# Nanobody variants against an archaeal Sm-like protein

Target, a putative snRNP Sm-like protein from Archaea: MMNANVNFTQERPFDLLNKSIGKQVLVRLKNNLSIRGKITSFDAHMNIVMDGAEELDSSGELKAKLGIILLRGGNIIFVSPT

Starting nanobody, numbered sequentially along the chain: DVQLVESGGGLVQPGGSLRLSCAASGFTSSIVAMGWFRQAPGKEREFIGAIDVSSGSTFYAVSEKGRFTISRDNSKNTLYLQMNSLRPEDTAVYYCAAMVPLRGTKVTWTIGYWGQGTLVTVSS

Predicted complex (target, then binder):
């Protein structure tokens, strides 16, 4: 019998990033760097361009305003909505 | 000082092609990538793509549909954007950018330098 739960098998990482275009997200990088800002673009390798980007310290407090940045996809641990 | 000067913009008919150039002077070893952005009237600045200066690998925004090609002439420190099959919605100011590591990290690049921009108008 066919399973009606196909929605979970069709979700791809790019689908989640597409839904996040224009929205604020938090990105955690492999070197424990945390950056929040608006995703404006990404590429096929999950390099992410953000605008209004803010670097956060280990306690979650604002450390620096970065403006437009590119996050290297191989270094991303997670991307979450804020 | 690093300076980026774009050229090659102008008026072109739909379906046409243009090749933009970005001449870099004062290039330093801190620059890890060069790229192209554009800003259409009334819209936010849009990333097109970039090239890693050491490896030559190119990266394109997913929204880019394969009409644009980025290349670089290392001997002249010149970045190129080849634009084909141009449409009226490609009308924008096109900016060259040079990217540097955020405080020496290899995981995040910031825009260290911008060019002044060159206008591309696609209209009949």
């Amino acid at each position: 019998m066919m399973n009606a739960n196909v929605n979970f098998t069709q979700e791809r990482p790019f689908d989640l990033l597409n839904k996040s275009i224009g929205k604020q997200v938090l990105v955690r990088l492999k070197n424990n760097l945390s950056i929040r800002g608006k995703i404006t673009s990404f590429d096929a390798h999950m390099n992410i361009v953000m605008d209004g980007a803010e670097e956060l310290d280990s306690s979650g407090e604002l450390k620096a305003k970065l403006g437009i940045i590119l996050l290297r996809g191989g270094n991303i641990i997670f991307v979450s909505p804020t | 000082d690093v300076q980026l000067v774009e050229s090659g913009g102008g008026l072109v008919q739909p379906g046409g092609s243009l090749r933009l150039s970005c001449a870099a002077s004062g290039f330093t070893s801190s620059i890890v990538a060069m790229g192209w952005f554009r800003q259409a009237p009334g819209k936010e600045r849009e990333f097109i793509g970039a090239i890693d200066v050491s490896s030559g690998s190119t990266f394109y925004a997913v929204s880019e549909k394969g009409r644009f090609t980025i290349s670089r002439d290392n001997s002249k420190n010149t970045l190129y954007l080849q634009m084909n099959s141009l449409r009226p919605e490609d009308t924008a100011v096109y900016y060259c950018a040079a990217m540097v590591p955020l405080r020496g990290t290899k995981v995040t690049w910031t825009i260290g330098y911008w060019g002044q921009g060159t206008l591309v108008t696609v209209s009949s």

All structures and effects on binding below are computational predictions, not measurements.

## 1. F59R and T105S

The F59R, T105S candidate is built from the starting nanobody, the first parent sequence, and is predicted to bind neither more nor less strongly. In CDR2, Phe59 rests against the target's Arg72, whereas Arg59 lies against the target's His45 and hydrogen bonds to it, plausibly an even trade. In CDR3, residue 105 only grazes the target's Asn31 as either threonine or serine. Neither edit is kept.

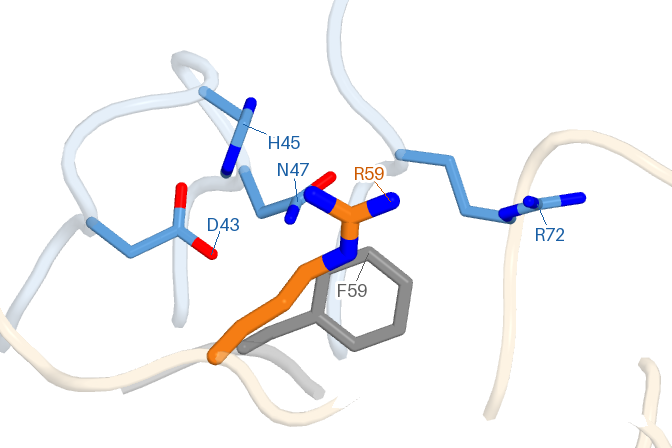
F59R with target Asp43, His45, Asn47 and Arg72; close-ups show the old side chain in gray, the new one in orange and target residues in blue. Each close-up shows one of several predicted models, with close polar atoms joined by dashes; the text goes by what most predictions agree on, which may be fewer bonds.

## 2. R103Y

With R103Y installed in CDR3, the nanobody is expected to be an equivalent binder. Arg103 forms a salt bridge with the target's Glu55 but also sits near its positively charged Lys63. Tyr103 leans on Glu55 and hydrogen bonds to it, and the binder's Thr110 gains a hydrogen bond to the backbone of target Leu66. These contacts and the relief of repulsion may offset the lost salt bridge. The parent sequence is unchanged.

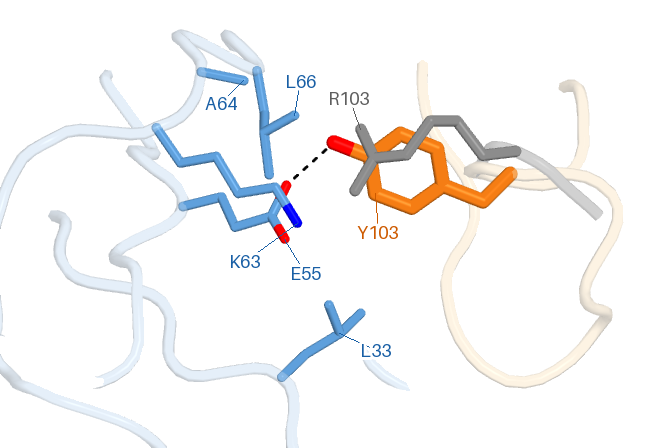
R103Y with target Leu33, Glu55, Lys63, Ala64 and Leu66.

## 3. M99Y

Carrying M99Y, the modelled complex appears less stable than that of the parent sequence. Met99, in CDR3, only brushes Leu70 on a target strand. The candidate cannot be placed reliably on the target, so no contacts explain the loss, although a hydroxyl may be unwelcome beside a nonpolar leucine. Met99 stays.

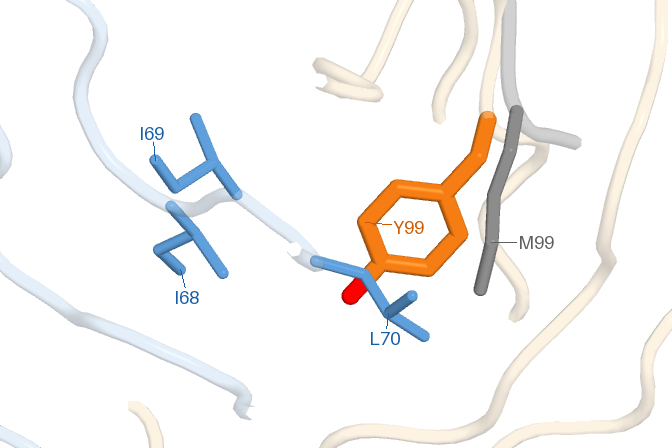
M99Y with target Ile68, Ile69 and Leu70.

## 4. W109T

W109T in CDR3 decreases predicted affinity relative to the parent sequence. Trp109 makes a backbone-to-backbone hydrogen bond with the target's Leu70 and lies against its Arg72. With threonine, the binding geometry becomes uncertain. Threonine could in principle make the same backbone bond, which suggests that its short, branched side chain is a poor substitute for the broad indole ring. The edit is dropped.

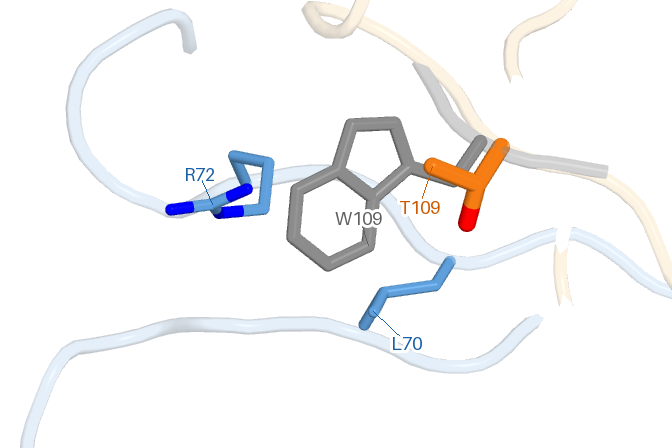
W109T with target Leu70 and Arg72.

## 5. F59Y and W109L

Together, F59Y and W109L seem not to matter for predicted binding. The binder's Leu109 preserves the backbone hydrogen bond to target Leu70 and nestles against both that residue and Arg72. The binder's Tyr59 meets the target's Asp43 and Asn47, where phenylalanine meets Arg72. At least in this pairing, position 109 appears to manage with a sizeable hydrophobic side chain that has no ring. Neither edit is carried forward.

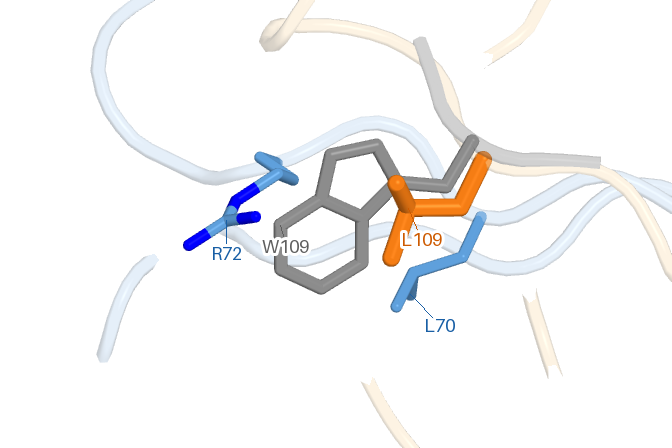
W109L with target Leu70 and Arg72.

## 6. W109E

Built from the parent sequence, the W109E candidate is predicted to be a much weaker binder. A glutamate might look like a partner for the target's Arg72, which the binder's Trp109 contacts, but no dependable complex emerges. The likely cost is the loss of a large nonpolar surface, along with a charge placed near the target's Leu70. Trp109 is retained.

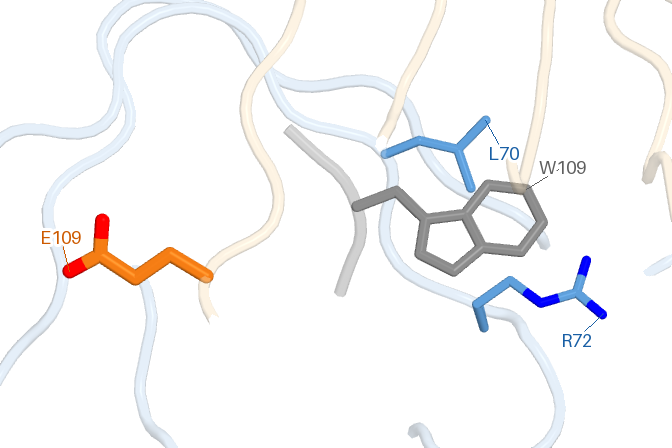
W109E laid onto the parent sequence's pose, with target Leu70 and Arg72.

## 7. F59Y and W109G

With F59Y and W109G installed, the nanobody is expected to be a far inferior binder. In the parent sequence both residues touch the target's Arg72; the candidate's own contacts cannot be assigned. Since F59Y is tolerated alongside Leu109, suspicion falls on Gly109, which has no side chain and loosens the backbone, though this pair does not isolate it. Both edits are discarded.

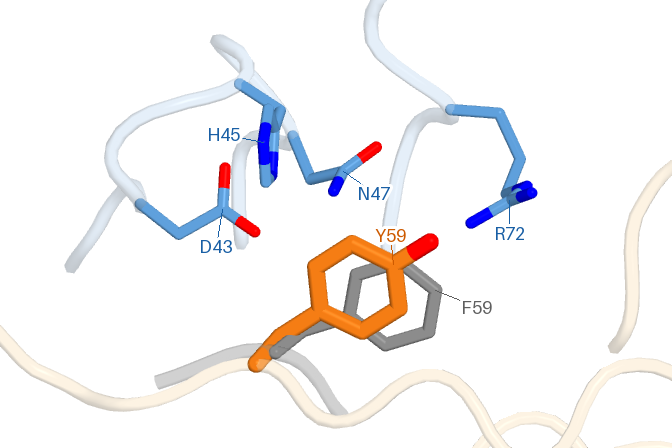
F59Y laid onto the parent sequence's pose, with target Asp43, His45, Asn47 and Arg72.

## 8. M99F and K106D

Carrying M99F and K106D, the modelled complex appears more stable than that of the parent sequence. Both CDR3 positions go from marginal to definite contact. Phe99 presses its ring against the target's Leu70, which methionine hardly reaches. Lys106 only skims the like-charged target Arg72, whereas Asp106 forms a salt bridge with it. Either edit or both could account for the gain, and this candidate becomes the parent sequence.

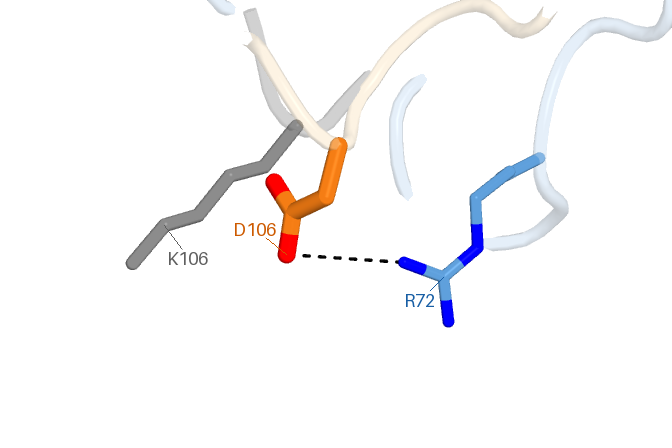
K106D with target Arg72.

## 9. W109G

W109G, now on its own, sharply decreases predicted affinity relative to the new parent sequence. Here the binder's Trp109 lies across the target's Leu70 and Arg72, with its backbone bonded to Leu70. Glycine leaves the nanobody without a trustworthy placement, supporting the idea that it is also the harmful edit in candidate 7. It is not kept.

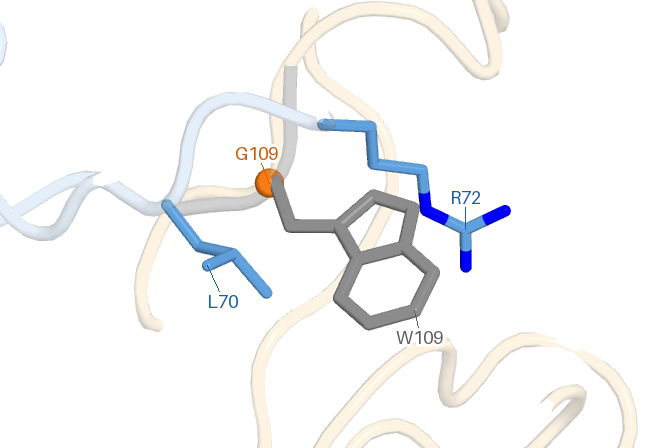
W109G with target Leu70 and Arg72.

## 10. W109V

W109V seems to hurt predicted binding severely. No well-defined arrangement replaces the contacts of the binder's Trp109 with target Leu70 and Arg72. Valine is hydrophobic like the leucine tolerated earlier, but it is shorter and branches next to the backbone, as threonine does. Reach and shape therefore appear to matter as well as hydrophobicity. Trp109 stays.

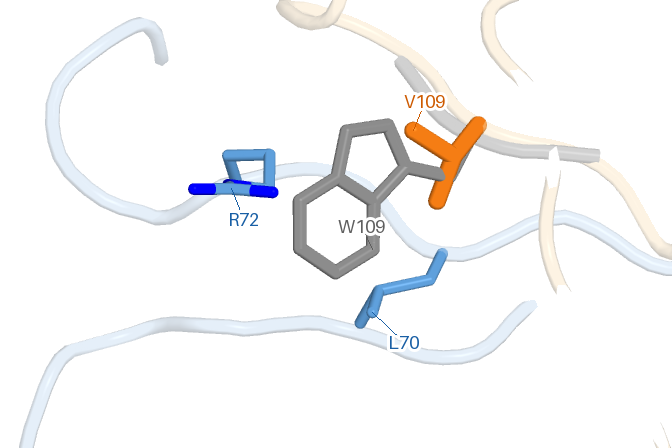
W109V with target Leu70 and Arg72.

## 11. I111T

The I111T candidate is computed to be a weaker binder than its parent sequence. Ile111, in CDR3, sits against the target loop residue Ile68, which the smaller, more polar threonine scarcely reaches. Binder Val62 also loses contact with target Asp43, and binder Val107 with target Asn31. A new backbone hydrogen bond from binder Asp106 to target Asn75 apparently does not make up for the lost packing. The edit is dropped.

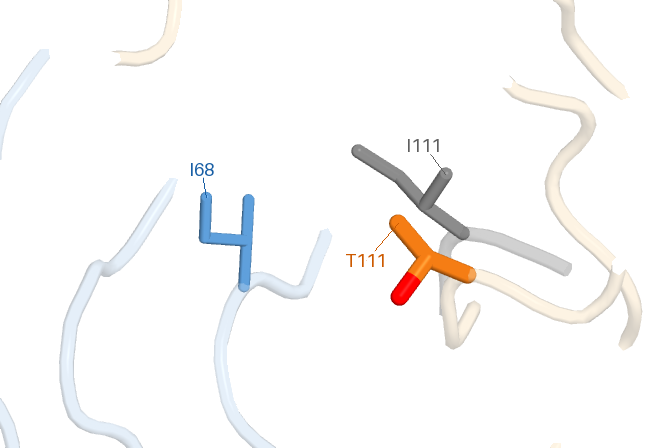
I111T with target Ile68.

## 12. F99Y

With F99Y installed, the nanobody is expected to bind far less well. The edit adds only a hydroxyl to the ring that contacts the target's Leu70, yet the complex can no longer be modelled with confidence. Together with M99Y, this suggests that position 99 has either no room or no hydrogen-bond partner for a polar tip. Phe99 remains.

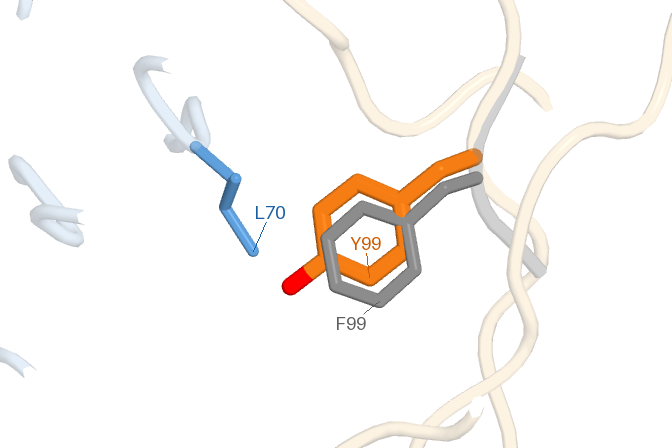
F99Y with target Leu70.

## 13. L102I and W109A

Carrying L102I and W109A, the predicted complex appears much less stable. In the parent sequence, CDR3's Leu102 touches the target's Leu66 while Trp109 covers its Leu70 and Arg72; the candidate has no reliable binding mode. A loss from alanine would fit the other small residues tried at 109, but the effect of L102I cannot be separated. Neither edit is kept.

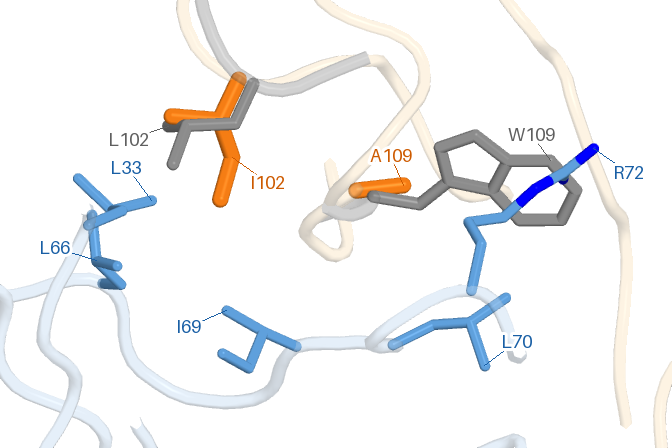
W109A and L102I with target Leu33, Leu66, Ile69, Leu70 and Arg72.

## 14. F99Y and T108N

F99Y with T108N greatly decreases computed affinity. In the parent sequence, Phe99 contacts target Leu70 and Thr108 contacts the flanking Ile69 and Leu71, but where the new residues sit is unresolved. Asparagine's polar amide seems a poor match for that hydrophobic strand. However, F99Y alone already causes a large predicted loss, so little can be concluded about T108N. Both are set aside.

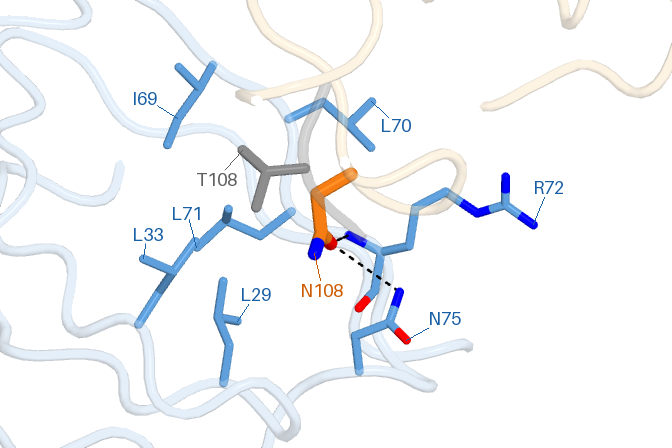
T108N with target residues including Leu29, Leu33, Ile69 and Leu71.

## 15. V107G

V107G, in CDR3, seems to help predicted binding. Glycine gives up valine's contacts with the target's Leu29, Asn31 and Asn75 but keeps the backbone-to-backbone hydrogen bond with its Arg72. The binder's Asp106 trades its salt bridge to Arg72 for a backbone hydrogen bond to Asn75, and its Phe59 shifts from target Asp43 and Leu70 to Asn47 and Arg72. These contacts do not clearly explain the gain; glycine may let the loop settle with less strain. This candidate becomes the parent sequence.

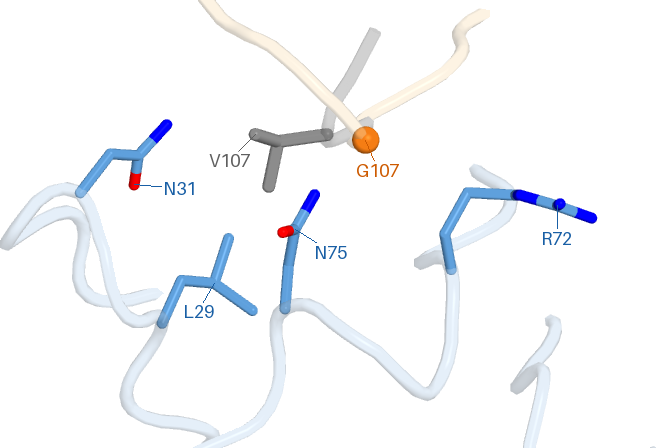
V107G with target Leu29, Asn31, Arg72 and Asn75.

## 16. W109V

Built this time from the Gly107 parent sequence, the W109V candidate is again predicted to be much the weaker binder. Before the edit, Trp109 still bonds to the backbone of target Leu70 and spans Leu70 and Arg72; afterward, the nanobody's position is uncertain. Any flexibility added by the nearby glycine does not appear to rescue valine, and Trp109 is kept.

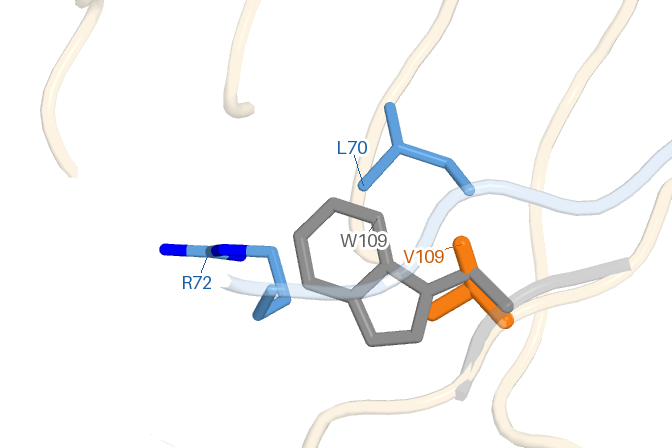
W109V beside target Leu70 and Arg72.

## 17. T108M

With T108M installed in CDR3, the nanobody is expected to bind about as well as the parent sequence. Thr108 here touches only the target's Leu71, while methionine also reaches its Ile35 and Ile69. Binder Phe59 moves from target Asn47 and Arg72 to Leu70, and binder Asp106 loses its backbone hydrogen bond to target Asn75. The cost of ordering a flexible side chain may cancel the wider hydrophobic contact. The edit is not adopted.

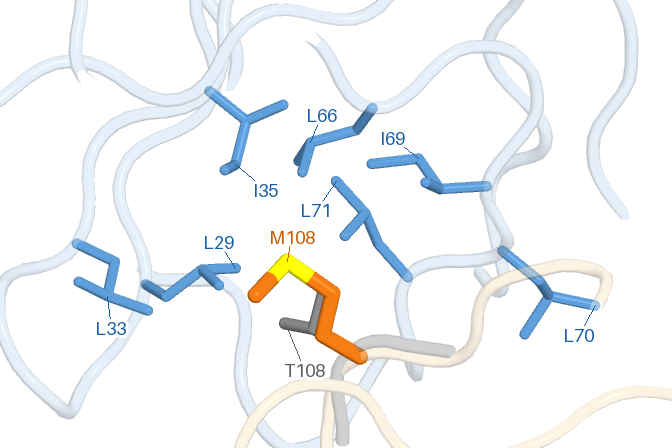
T108M with target residues including Leu29, Ile35, Ile69 and Leu71.

## 18. T108I

Carrying T108I, the modelled complex appears more stable than that of the parent sequence. Ile108 extends threonine's contact with target Leu71 to a cluster of strand residues that also includes Leu29, Ile35 and Ile69. The binder's Phe59 and Asp106 change contacts just as they do with T108M, so the difference probably lies at 108 itself. Isoleucine keeps threonine's branching, is fully nonpolar and is less flexible than methionine. The edit is kept.

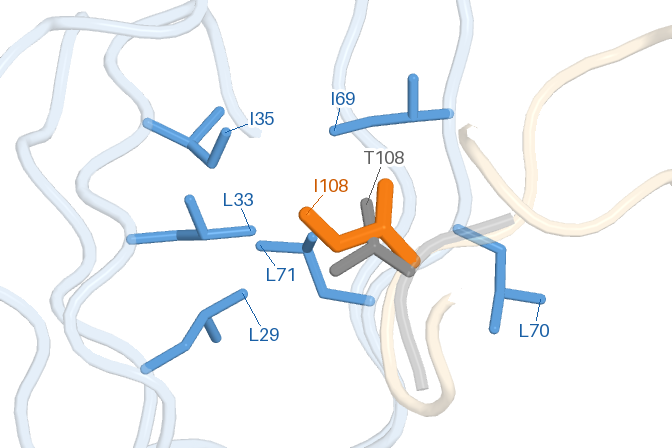
T108I with target Leu29, Leu33, Ile35, Ile69, Leu70 and Leu71.

## Final design and target preferences

The best design combines M99F, K106D, V107G and T108I, and is predicted to bind far better than the starting nanobody.

Final sequence: DVQLVESGGGLVQPGGSLRLSCAASGFTSSIVAMGWFRQAPGKEREFIGAIDVSSGSTFYAVSEKGRFTISRDNSKNTLYLQMNSLRPEDTAVYYCAAFVPLRGTDGIWTIGYWGQGTLVTVSS

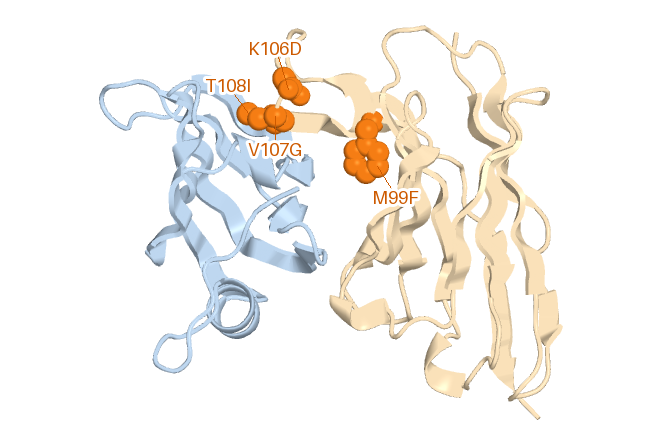
The final complex, with the target in pale blue, the binder in pale orange and side chains that differ from the start as orange spheres.

The predictions favor a CDR3 that runs along the target from Ile68 to Arg72, with backbone hydrogen bonds from binder residue 107 to Arg72 and from 109 to Leu70. Nonpolar side chains fill in around them: phenylalanine at 99 for target Leu70, isoleucine at 108 for the cluster around target Leu71, and isoleucine at 111 for target Ile68. Position 109 suits a large hydrophobic residue, either tryptophan or, alongside F59Y, leucine. Glycine is preferred to valine at 107. Asp106 is favored only as tested with Phe99, and its salt bridge is absent from the final model.

Around this core, the binder's framework Phe37 and Trp114 also contact target Ile68, its Phe47 covers target Ser41 and Val49, its Glu44 pairs with target Lys38, and its Val62 bonds to the backbone of target Phe42. None of these is varied, and Leu102, on target Leu66, is never edited alone. Binder positions 59, 103 and 105 appear tolerant of the substitutions tried.

The predictions disfavor tyrosine at 99, threonine at 111, and small, β-branched or acidic side chains at 109.